The site on this DUF4333 domain-containing protein from Microbacteriaceae posed a problem of mixed chemistry. Nonpolar side chains on a helix and its neighbouring strands lay among acidic and basic ones, so an antibody had to cover hydrophobic surface while accommodating charges of both signs.

Target sequence: MVGRTGRLLAAGVTAVASAAALAGCTVSASAERTVSPPRFEASVADALEQEVGQRPEVDCGTDDVELVEGNTVHCDIGAEGDTTVYDSTVEVRDVDGSRYSVRVEVAEQPKTP

Starting antibody Fv: VH: EVQLVESGGGLIQPGGSLRLSCSASEFTFGSAFLTWVRQAPGKGLEWVSIIMMFGNIQYADSVKGRFSISRDDSRNTLYLQMNSLRAEDTAVYYCARLSMVLVDNRQTFKLAIWGQGTMVTVSS VL: QSALTQPPSASGSPGQSVTISCTGTRSDVGNFKYVSWYQQHPGKAPKLIISETSKRPSGVPARFSGSKSGNRASLTVSGLQTEDEADYYCSSWDRSGRRIVFGTGTKVTVL

In silico complex, binder last:
Amino acid sequence: MVGRTGRLLAAGVTAVASAAALAGCTVSASAERTVSPPRFEASVADALEQEVGQRPEVDCGTDDVELVEGNTVHCDIGAEGDTTVYDSTVEVRDVDGSRYSVRVEVAEQPKTP
Amino acid sequence: EVQLVESGGGLIQPGGSLRLSCSASEFTFGSAFLTWVRQAPGKGLEWVSIIMMFGNIQYADSVKGRFSISRDDSRNTLYLQMNSLRAEDTAVYYCARLSMVLVDNRQTFKLAIWGQGTMVTVSS
Amino acid sequence: QSALTQPPSASGSPGQSVTISCTGTRSDVGNFKYVSWYQQHPGKAPKLIISETSKRPSGVPARFSGSKSGNRASLTVSGLQTEDEADYYCSSWDRSGRRIVFGTGTKVTVL
Repeated sequence: MVGRTGRLLAAGVTAVASAAALAGCTVSASAERTVSPPRFEASVADALEQEVGQRPEVDCGTDDVELVEGNTVHCDIGAEGDTTVYDSTVEVRDVDGSRYSVRVEVAEQPKTP
Repeated sequence: EVQLVESGGGLIQPGGSLRLSCSASEFTFGSAFLTWVRQAPGKGLEWVSIIMMFGNIQYADSVKGRFSISRDDSRNTLYLQMNSLRAEDTAVYYCARLSMVLVDNRQTFKLAIWGQGTMVTVSS
Repeated sequence: QSALTQPPSASGSPGQSVTISCTGTRSDVGNFKYVSWYQQHPGKAPKLIISETSKRPSGVPARFSGSKSGNRASLTVSGLQTEDEADYYCSSWDRSGRRIVFGTGTKVTVL
């Protein structure tokens, strides 16, 4: 069970580059596939950078993200040197083994401190 | 309920300048995503300008160099400075708040909150 | 890119369905992937009724639906009611021009 899906994630498939899932998913030892917060955050940051023109700082918390169709994670979107933070709702989509894409909806106004 | 209110419209001669304002009743404009959209009498909607996260600004080609979008956080107000006005700038000007959605590696926008509009007439 | 093309008018009787198309004006509309739809009653500001091609915001009646096939997006109003008489605009993000584009608009008449 473990190790085989990690081999798939380590491939770092560039074909995923057109979707927010550019980063390869890390193999999980559980029966459910997950991706680490740093890798999930990188997928979100990569996608936003392509469309916004600068790379945001993304914080999706500390829990591994389950690769289940429709799973939703809240991530903070910020920028270096700026105290402004936006909430975002990130939905896991198009799950195919360890591959996935994301839907990112950024809140219309910043979070209240 | 969040509301947007535009002001500053009126009658102006070609070549003149006018500044439109848009204020919000229940939120801080800060880093909110905001846009101006206009509609000439009897015509369709035309996008004018947008200010997005991190201060990214874009203009329609028809107004680039003549119009300037800005906001003043201390006054909680969005502005559209319109210079070198022409007859074709005659329209109702709306401000709107939008959200950004990224899906399938493409961004899209939805303009969920609109003001009532302010009329600008450019006539000699 | 110029405007997204819509038919200038459409009509139906109460209870019928009306479908409005939205097509890019150039052969390459690859930047035209997702659309939003806006309803505008006379003298009023536009109101968002569909986002992301097919998602309906909270409070919008289920009789409004959206779809897309290839270079054409569609808004369908089923079970047409008199209050659906309005102008309808599609909109999309033109990635290459980095601009918001609105369709030419469709006046829907309820007979």

All structures were computed, and every statement about binding rested on a predicted interface, with nothing measured. Residues were numbered sequentially along each chain, without an antibody numbering scheme. Each design was built on the best design so far, and a change was carried forward only if it improved the prediction.

Where heavy Ser31 was changed to Thr in CDR-H1, predicted affinity was preserved. Serine had rested against target Tyr86 and hydrogen bonded to it through its backbone, whereas threonine only grazed target Glu108, Gln109 and Pro110. A new hydrogen bond from the heavy Gln107 backbone to target Glu51 may have offset the loss.

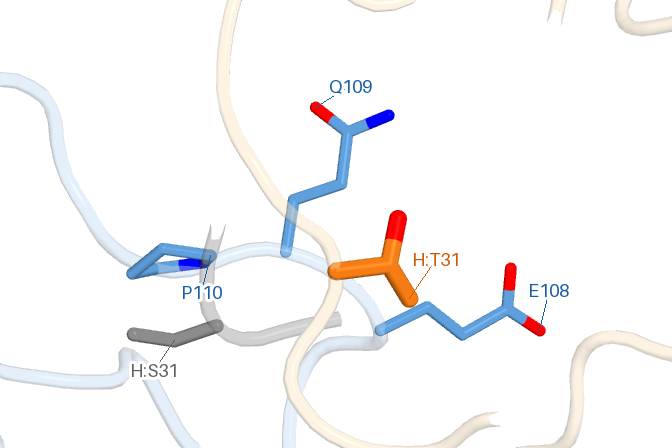
Heavy Ser31 to Thr, with the old side chain in gray overlaid on the new pose, the new one in orange, and target Glu108, Gln109 and Pro110 in blue. These views use one predicted model apiece and draw its polar contacts as dashes; the text follows the consensus of the predictions, so the two can differ.

Light Arg95 to Asn, in CDR-L3, was computed against the starting design and came out flat for binding. Arginine had formed a salt bridge with Glu51 on the target helix, and asparagine found no lasting contact. That bridge appeared dispensable, although other contacts rearranged and could have compensated.

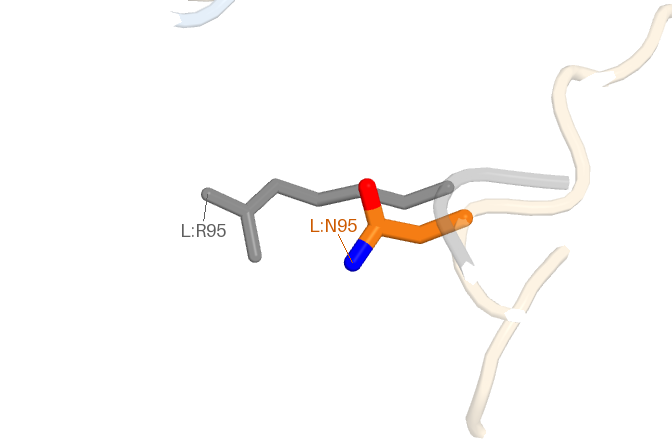
Light Arg95 to Asn, with the old binder overlaid on the new pose and no target residue near enough to draw.

Our calculations indicated that heavy Gln107 to Leu, in CDR-H3, strongly favored complex formation, and the change was kept. Both residues lay against target Glu51, and leucine also hydrogen bonded to it through its backbone. Glutamine had made that bond in the preceding designs without benefit, so the gain more plausibly came from a nonpolar side chain covering the glutamate's methylene groups. Heavy Phe54 also moved from target Gln54 and Pro56 toward Ile77 and Tyr86.

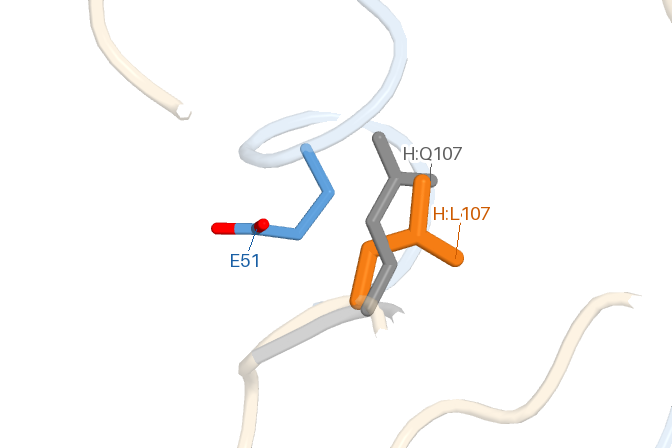
Heavy Gln107 to Leu beside target Glu51.

Where heavy Phe54 was changed to Asp in CDR-H2, predicted affinity fell sharply. The ring had covered target Ile77, Gly78, Ala79 and Tyr86, while aspartate touched only target Gln54 and the binder shifted its pose. A small, charged group was probably a poor substitute on this largely nonpolar patch.

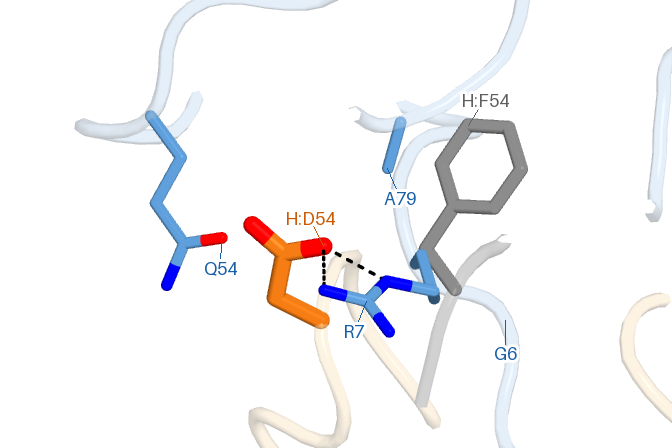
Heavy Phe54 to Asp, with the old binder overlaid on the new pose, near target Gly6, Arg7, Gln54 and Ala79.

Computed against the best design so far, heavy Val101 to Phe in CDR-H3 was negative for binding. Either side chain sat against Arg103 and Glu105 on a target strand, although heavy Ser31 lost touch with target Pro110. The contacts did not explain the result well; the ring may have been too bulky between those long, charged residues.

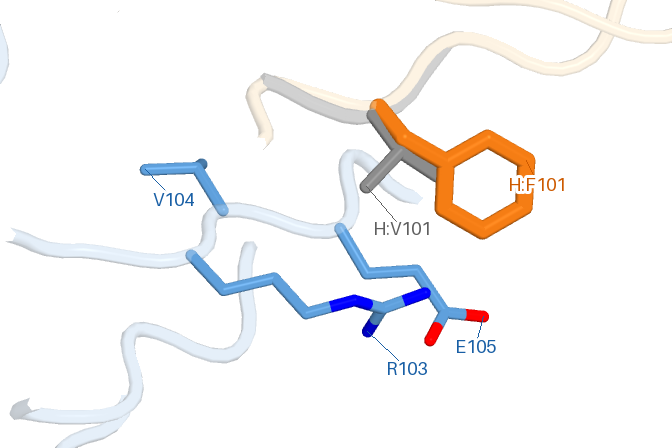
Heavy Val101 to Phe beside target Arg103, Val104 and Glu105.

The calculations indicated that heavy Asn56 to Thr, in CDR-H2, was neutral toward complex formation, so asparagine stayed. Threonine retained the hydrogen bond to target Gln54 but gave up both the packing against target Val52 and the hydrogen bond to its backbone. This interface seemed able to absorb those losses.

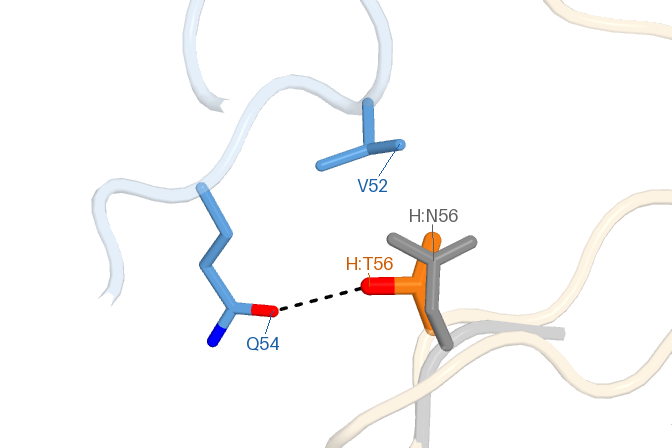
Heavy Asn56 to Thr beside target Val52 and Gln54.

With heavy Leu102 changed to Glu in CDR-H3, modelled affinity dropped steeply. Leucine had nestled between the target's helix and strand, against Ala47, Leu48, Glu51 and Val104. Glutamate kept the backbone pairing with target Val104, but its packing shrank to target Ala47. The likely costs were lost hydrophobic contact and a carboxylate drawn out of water into nonpolar surroundings.

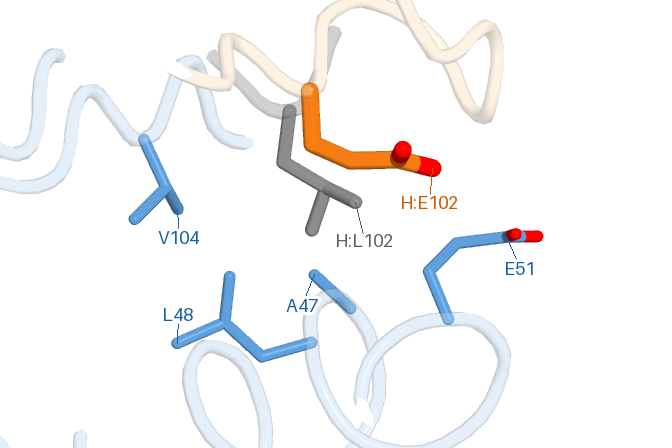
Heavy Leu102 to Glu among target Ala47, Leu48, Glu51 and Val104.

The computed outcome of heavy Asp104 to Leu, also in CDR-H3, was negative for binding. Aspartate had sat near the like charge of target Asp94, yet removing that apparent repulsion did not help. Leucine merely brushed target Asp94, Ser101 and Val102, and heavy Asn56 lost its hydrogen bond to the target Val52 backbone. This polar neighbourhood probably offered a hydrophobic side chain little to bury against.

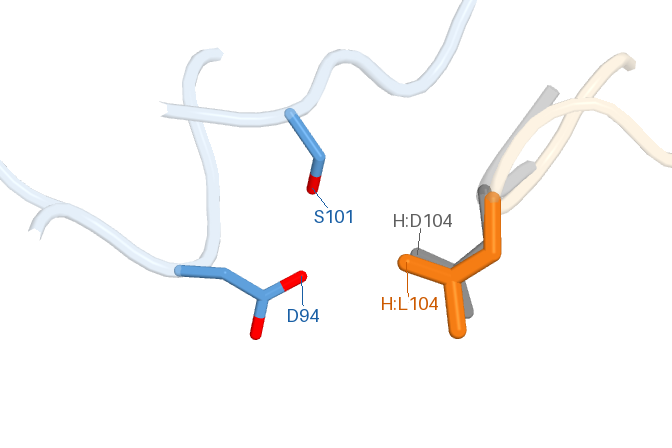
Heavy Asp104 to Leu near target Asp94 and Ser101.

Our calculations indicated that light Glu52 to Arg, in CDR-L2, strongly disfavored complex formation. A salt bridge with target Arg103 gave way to neighbouring positive charges. Turning attraction into repulsion was the likely cause, and a new salt bridge between heavy Asp104 and target Arg93 did not make up for it.

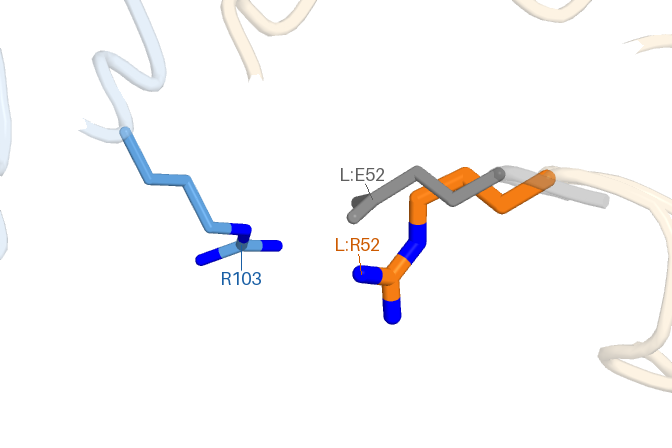
Light Glu52 to Arg beside target Arg103.

Where heavy Ser99 was changed to Lys in CDR-H3, predicted affinity climbed, and this became the best design so far. Serine had touched and hydrogen bonded to target Glu108. Lysine lay along both target Glu105 and Glu108 and formed a salt bridge with the former, suggesting that its reach and positive charge suited this acidic stretch. Heavy Met52 also gained contact with target Val52.

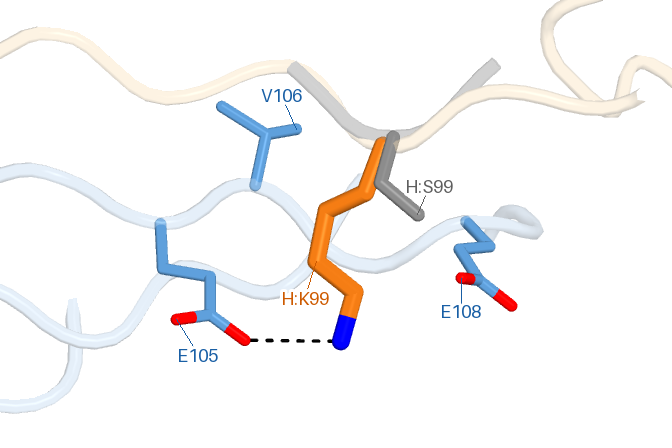
Heavy Ser99 to Lys beside target Glu105, Val106 and Glu108.

Heavy Leu107 to Asn was computed against that design and proved strongly negative for binding. Asparagine kept both the contact with target Glu51 and the backbone hydrogen bond, so these alone did not explain the drop. With leucine outperforming both glutamine and asparagine, nonpolar character seemed to be what mattered at this CDR-H3 position.

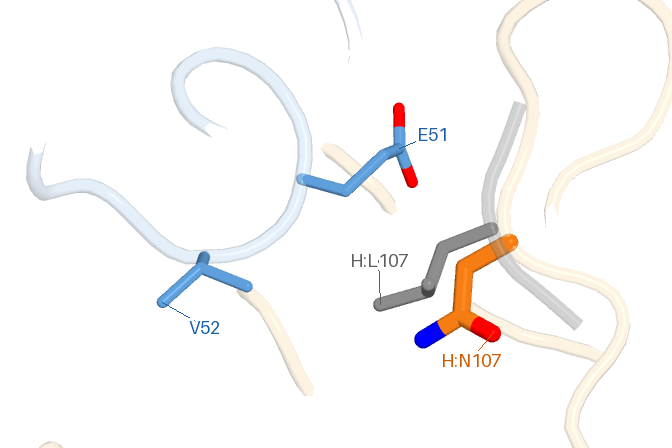
Heavy Leu107 to Asn near target Glu51 and Val52.

In the calculations, light Arg98 to Pro in CDR-L3 heavily disfavored complex formation. Both residues rested on target Val52, leaving no obvious explanation in the contacts. Proline restricts the backbone and may have strained the loop, while the loss of positive charge near the target's acidic helix could also have contributed.

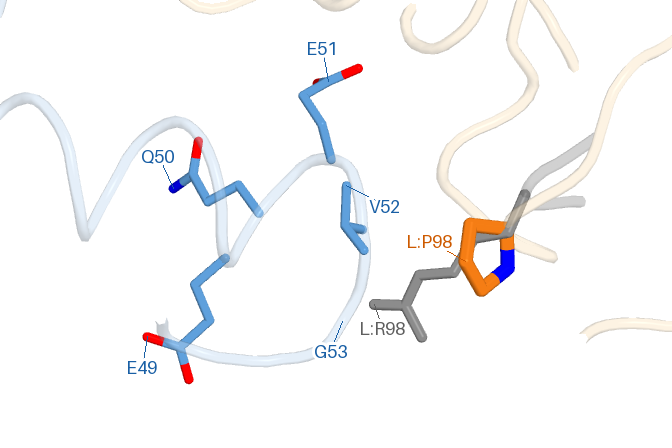
Light Arg98 to Pro alongside target Glu49, Gln50, Glu51, Val52 and Gly53.

When heavy Asn56 to Thr was tried again, now with heavy Lys99 present, predicted affinity declined. Threonine again held the hydrogen bond to target Gln54 and lost the one to the target Val52 backbone, though it touched that valine. This time heavy Met52 also lost target Val52, and heavy Phe54 lost target Thr84. The cost of this change apparently depended on the surrounding interface.

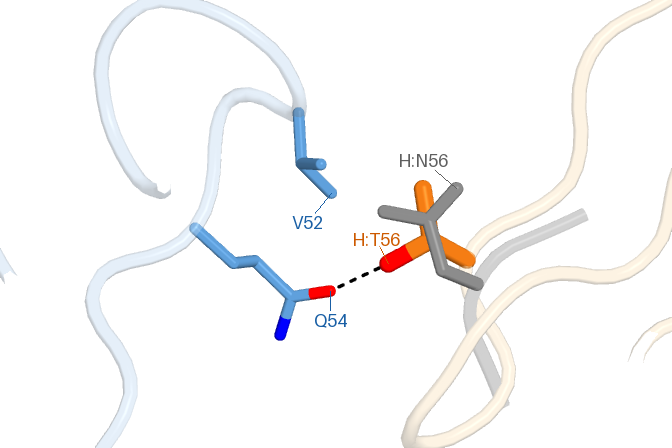
Heavy Asn56 to Thr near target Val52 and Gln54.

Computed against the best design so far, heavy Leu102 to Asp was strongly negative for binding. The backbone pairing with target Val104 survived, but packing against target Leu48 and Val104 disappeared, and the new carboxylate lay near target Glu51. As with glutamate, the result suggested that backbone bonding could not compensate for an acid in this hydrophobic spot.

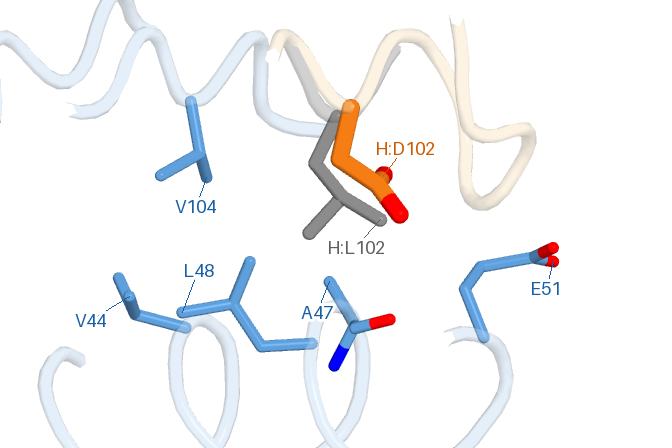
Heavy Leu102 to Asp among target Val44, Ala47, Leu48, Glu51 and Val104.

Our calculations indicated that heavy Leu111 to Asn, in CDR-H3, favored complex formation, and it was carried forward. Neither residue made a lasting target contact, so the effect was presumably indirect, perhaps through the way the loops settled. In CDR-H1, heavy Ser31 gained contact with target Tyr86 and hydrogen bonds to the backbones of target Ala107 and Glu108. It left target Pro110, while heavy Phe33 left target Tyr86 and Val106.

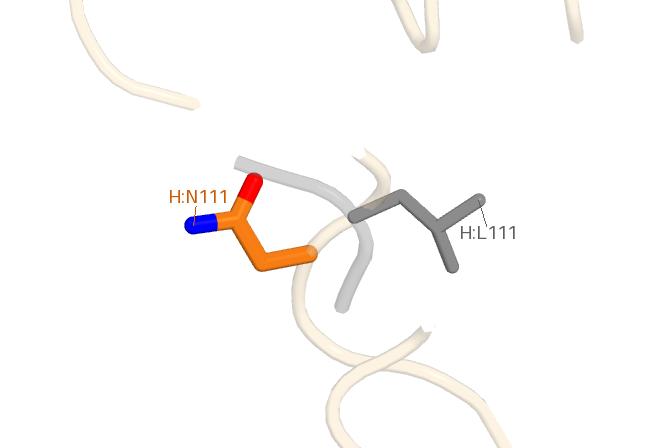
Heavy Leu111 to Asn, with no target residue near enough to draw.

Where heavy Gly55 was changed to Arg in CDR-H2, expected affinity held steady, and glycine stayed. Glycine had only skimmed target Gln54, and arginine found no stable partner. The added side chain probably pointed into solvent.

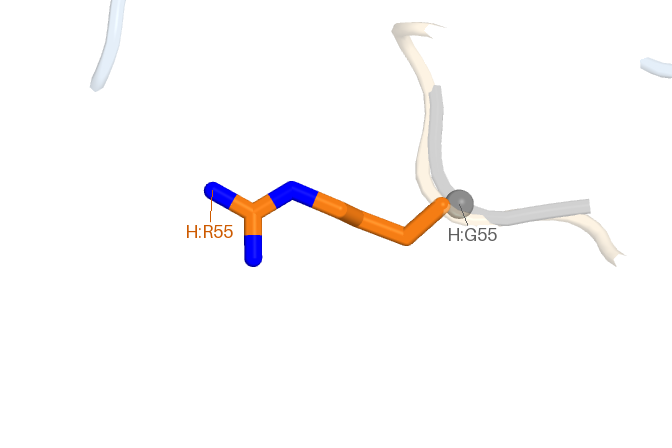
Heavy Gly55 to Arg, with no target residue close enough to appear.

The computed outcome of heavy Phe54 to Tyr was flat for binding, so phenylalanine remained. Both rings covered target Ile77, Gly78 and Ala79. Tyrosine traded contacts with target Gln54 and Pro56 for Asp82 and Tyr86, and hydrogen bonded to the backbones of target Ile77 and Thr84. Set beside the aspartate result, this suggested that the aromatic ring did most of the work.

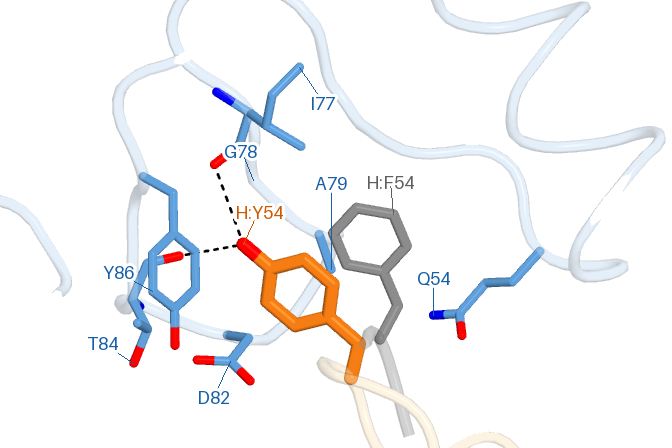
Heavy Phe54 to Tyr among target Gln54, Ile77, Gly78, Ala79, Asp82, Thr84 and Tyr86.

The best design overall combined heavy Gln107 to Leu, heavy Ser99 to Lys and heavy Leu111 to Asn with an unchanged light chain. It was predicted to bind far better than the starting design, and its interface was modelled with confidence.

Final sequence: VH: EVQLVESGGGLIQPGGSLRLSCSASEFTFGSAFLTWVRQAPGKGLEWVSIIMMFGNIQYADSVKGRFSISRDDSRNTLYLQMNSLRAEDTAVYYCARLKMVLVDNRLTFKNAIWGQGTMVTVSS VL: QSALTQPPSASGSPGQSVTISCTGTRSDVGNFKYVSWYQQHPGKAPKLIISETSKRPSGVPARFSGSKSGNRASLTVSGLQTEDEADYYCSSWDRSGRRIVFGTGTKVTVL

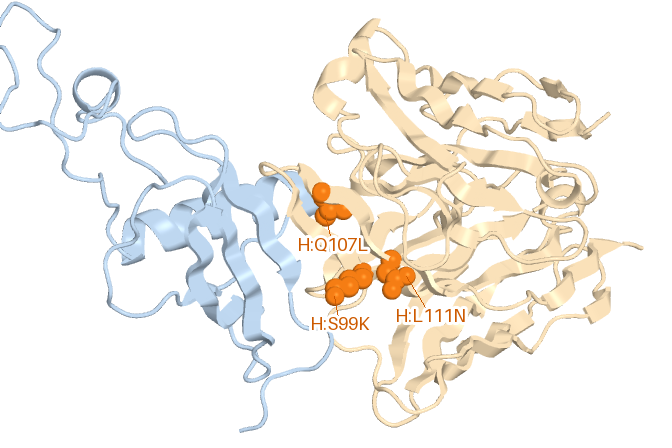
The whole final complex, with the target in pale blue, the binder in pale orange and the changed side chains as orange spheres.

Taken together, the predictions favored a CDR-H3 that paired its backbone with the target strand at Val102 and Val104 and set nonpolar side chains against the helix. That meant leucine at heavy 102, between target Ala47, Leu48 and Val104, and leucine at heavy 107, over target Glu51. They also favored an aromatic ring, Phe or Tyr, at heavy 54 over target Ile77 to Ala79.

Around those positions, the predictions favored charges matched locally: glutamate at light 52 for target Arg103, and lysine at heavy 99 for target Glu105 and Glu108, the latter being its salt bridge partner in the final model. Compact valine at heavy 101 and asparagine at heavy 56 were worth retaining, as was aspartate at heavy 104, which ended in a salt bridge with target Arg93. Asparagine was preferred at heavy 111 despite having no steady contact, while heavy 31, heavy 55 and light 95 tolerated the changes tried.

The changes to avoid, by these predictions, were above all an acid at heavy 54 or 102, a polar amide at heavy 107, a positive charge at light 52 and proline at light 98.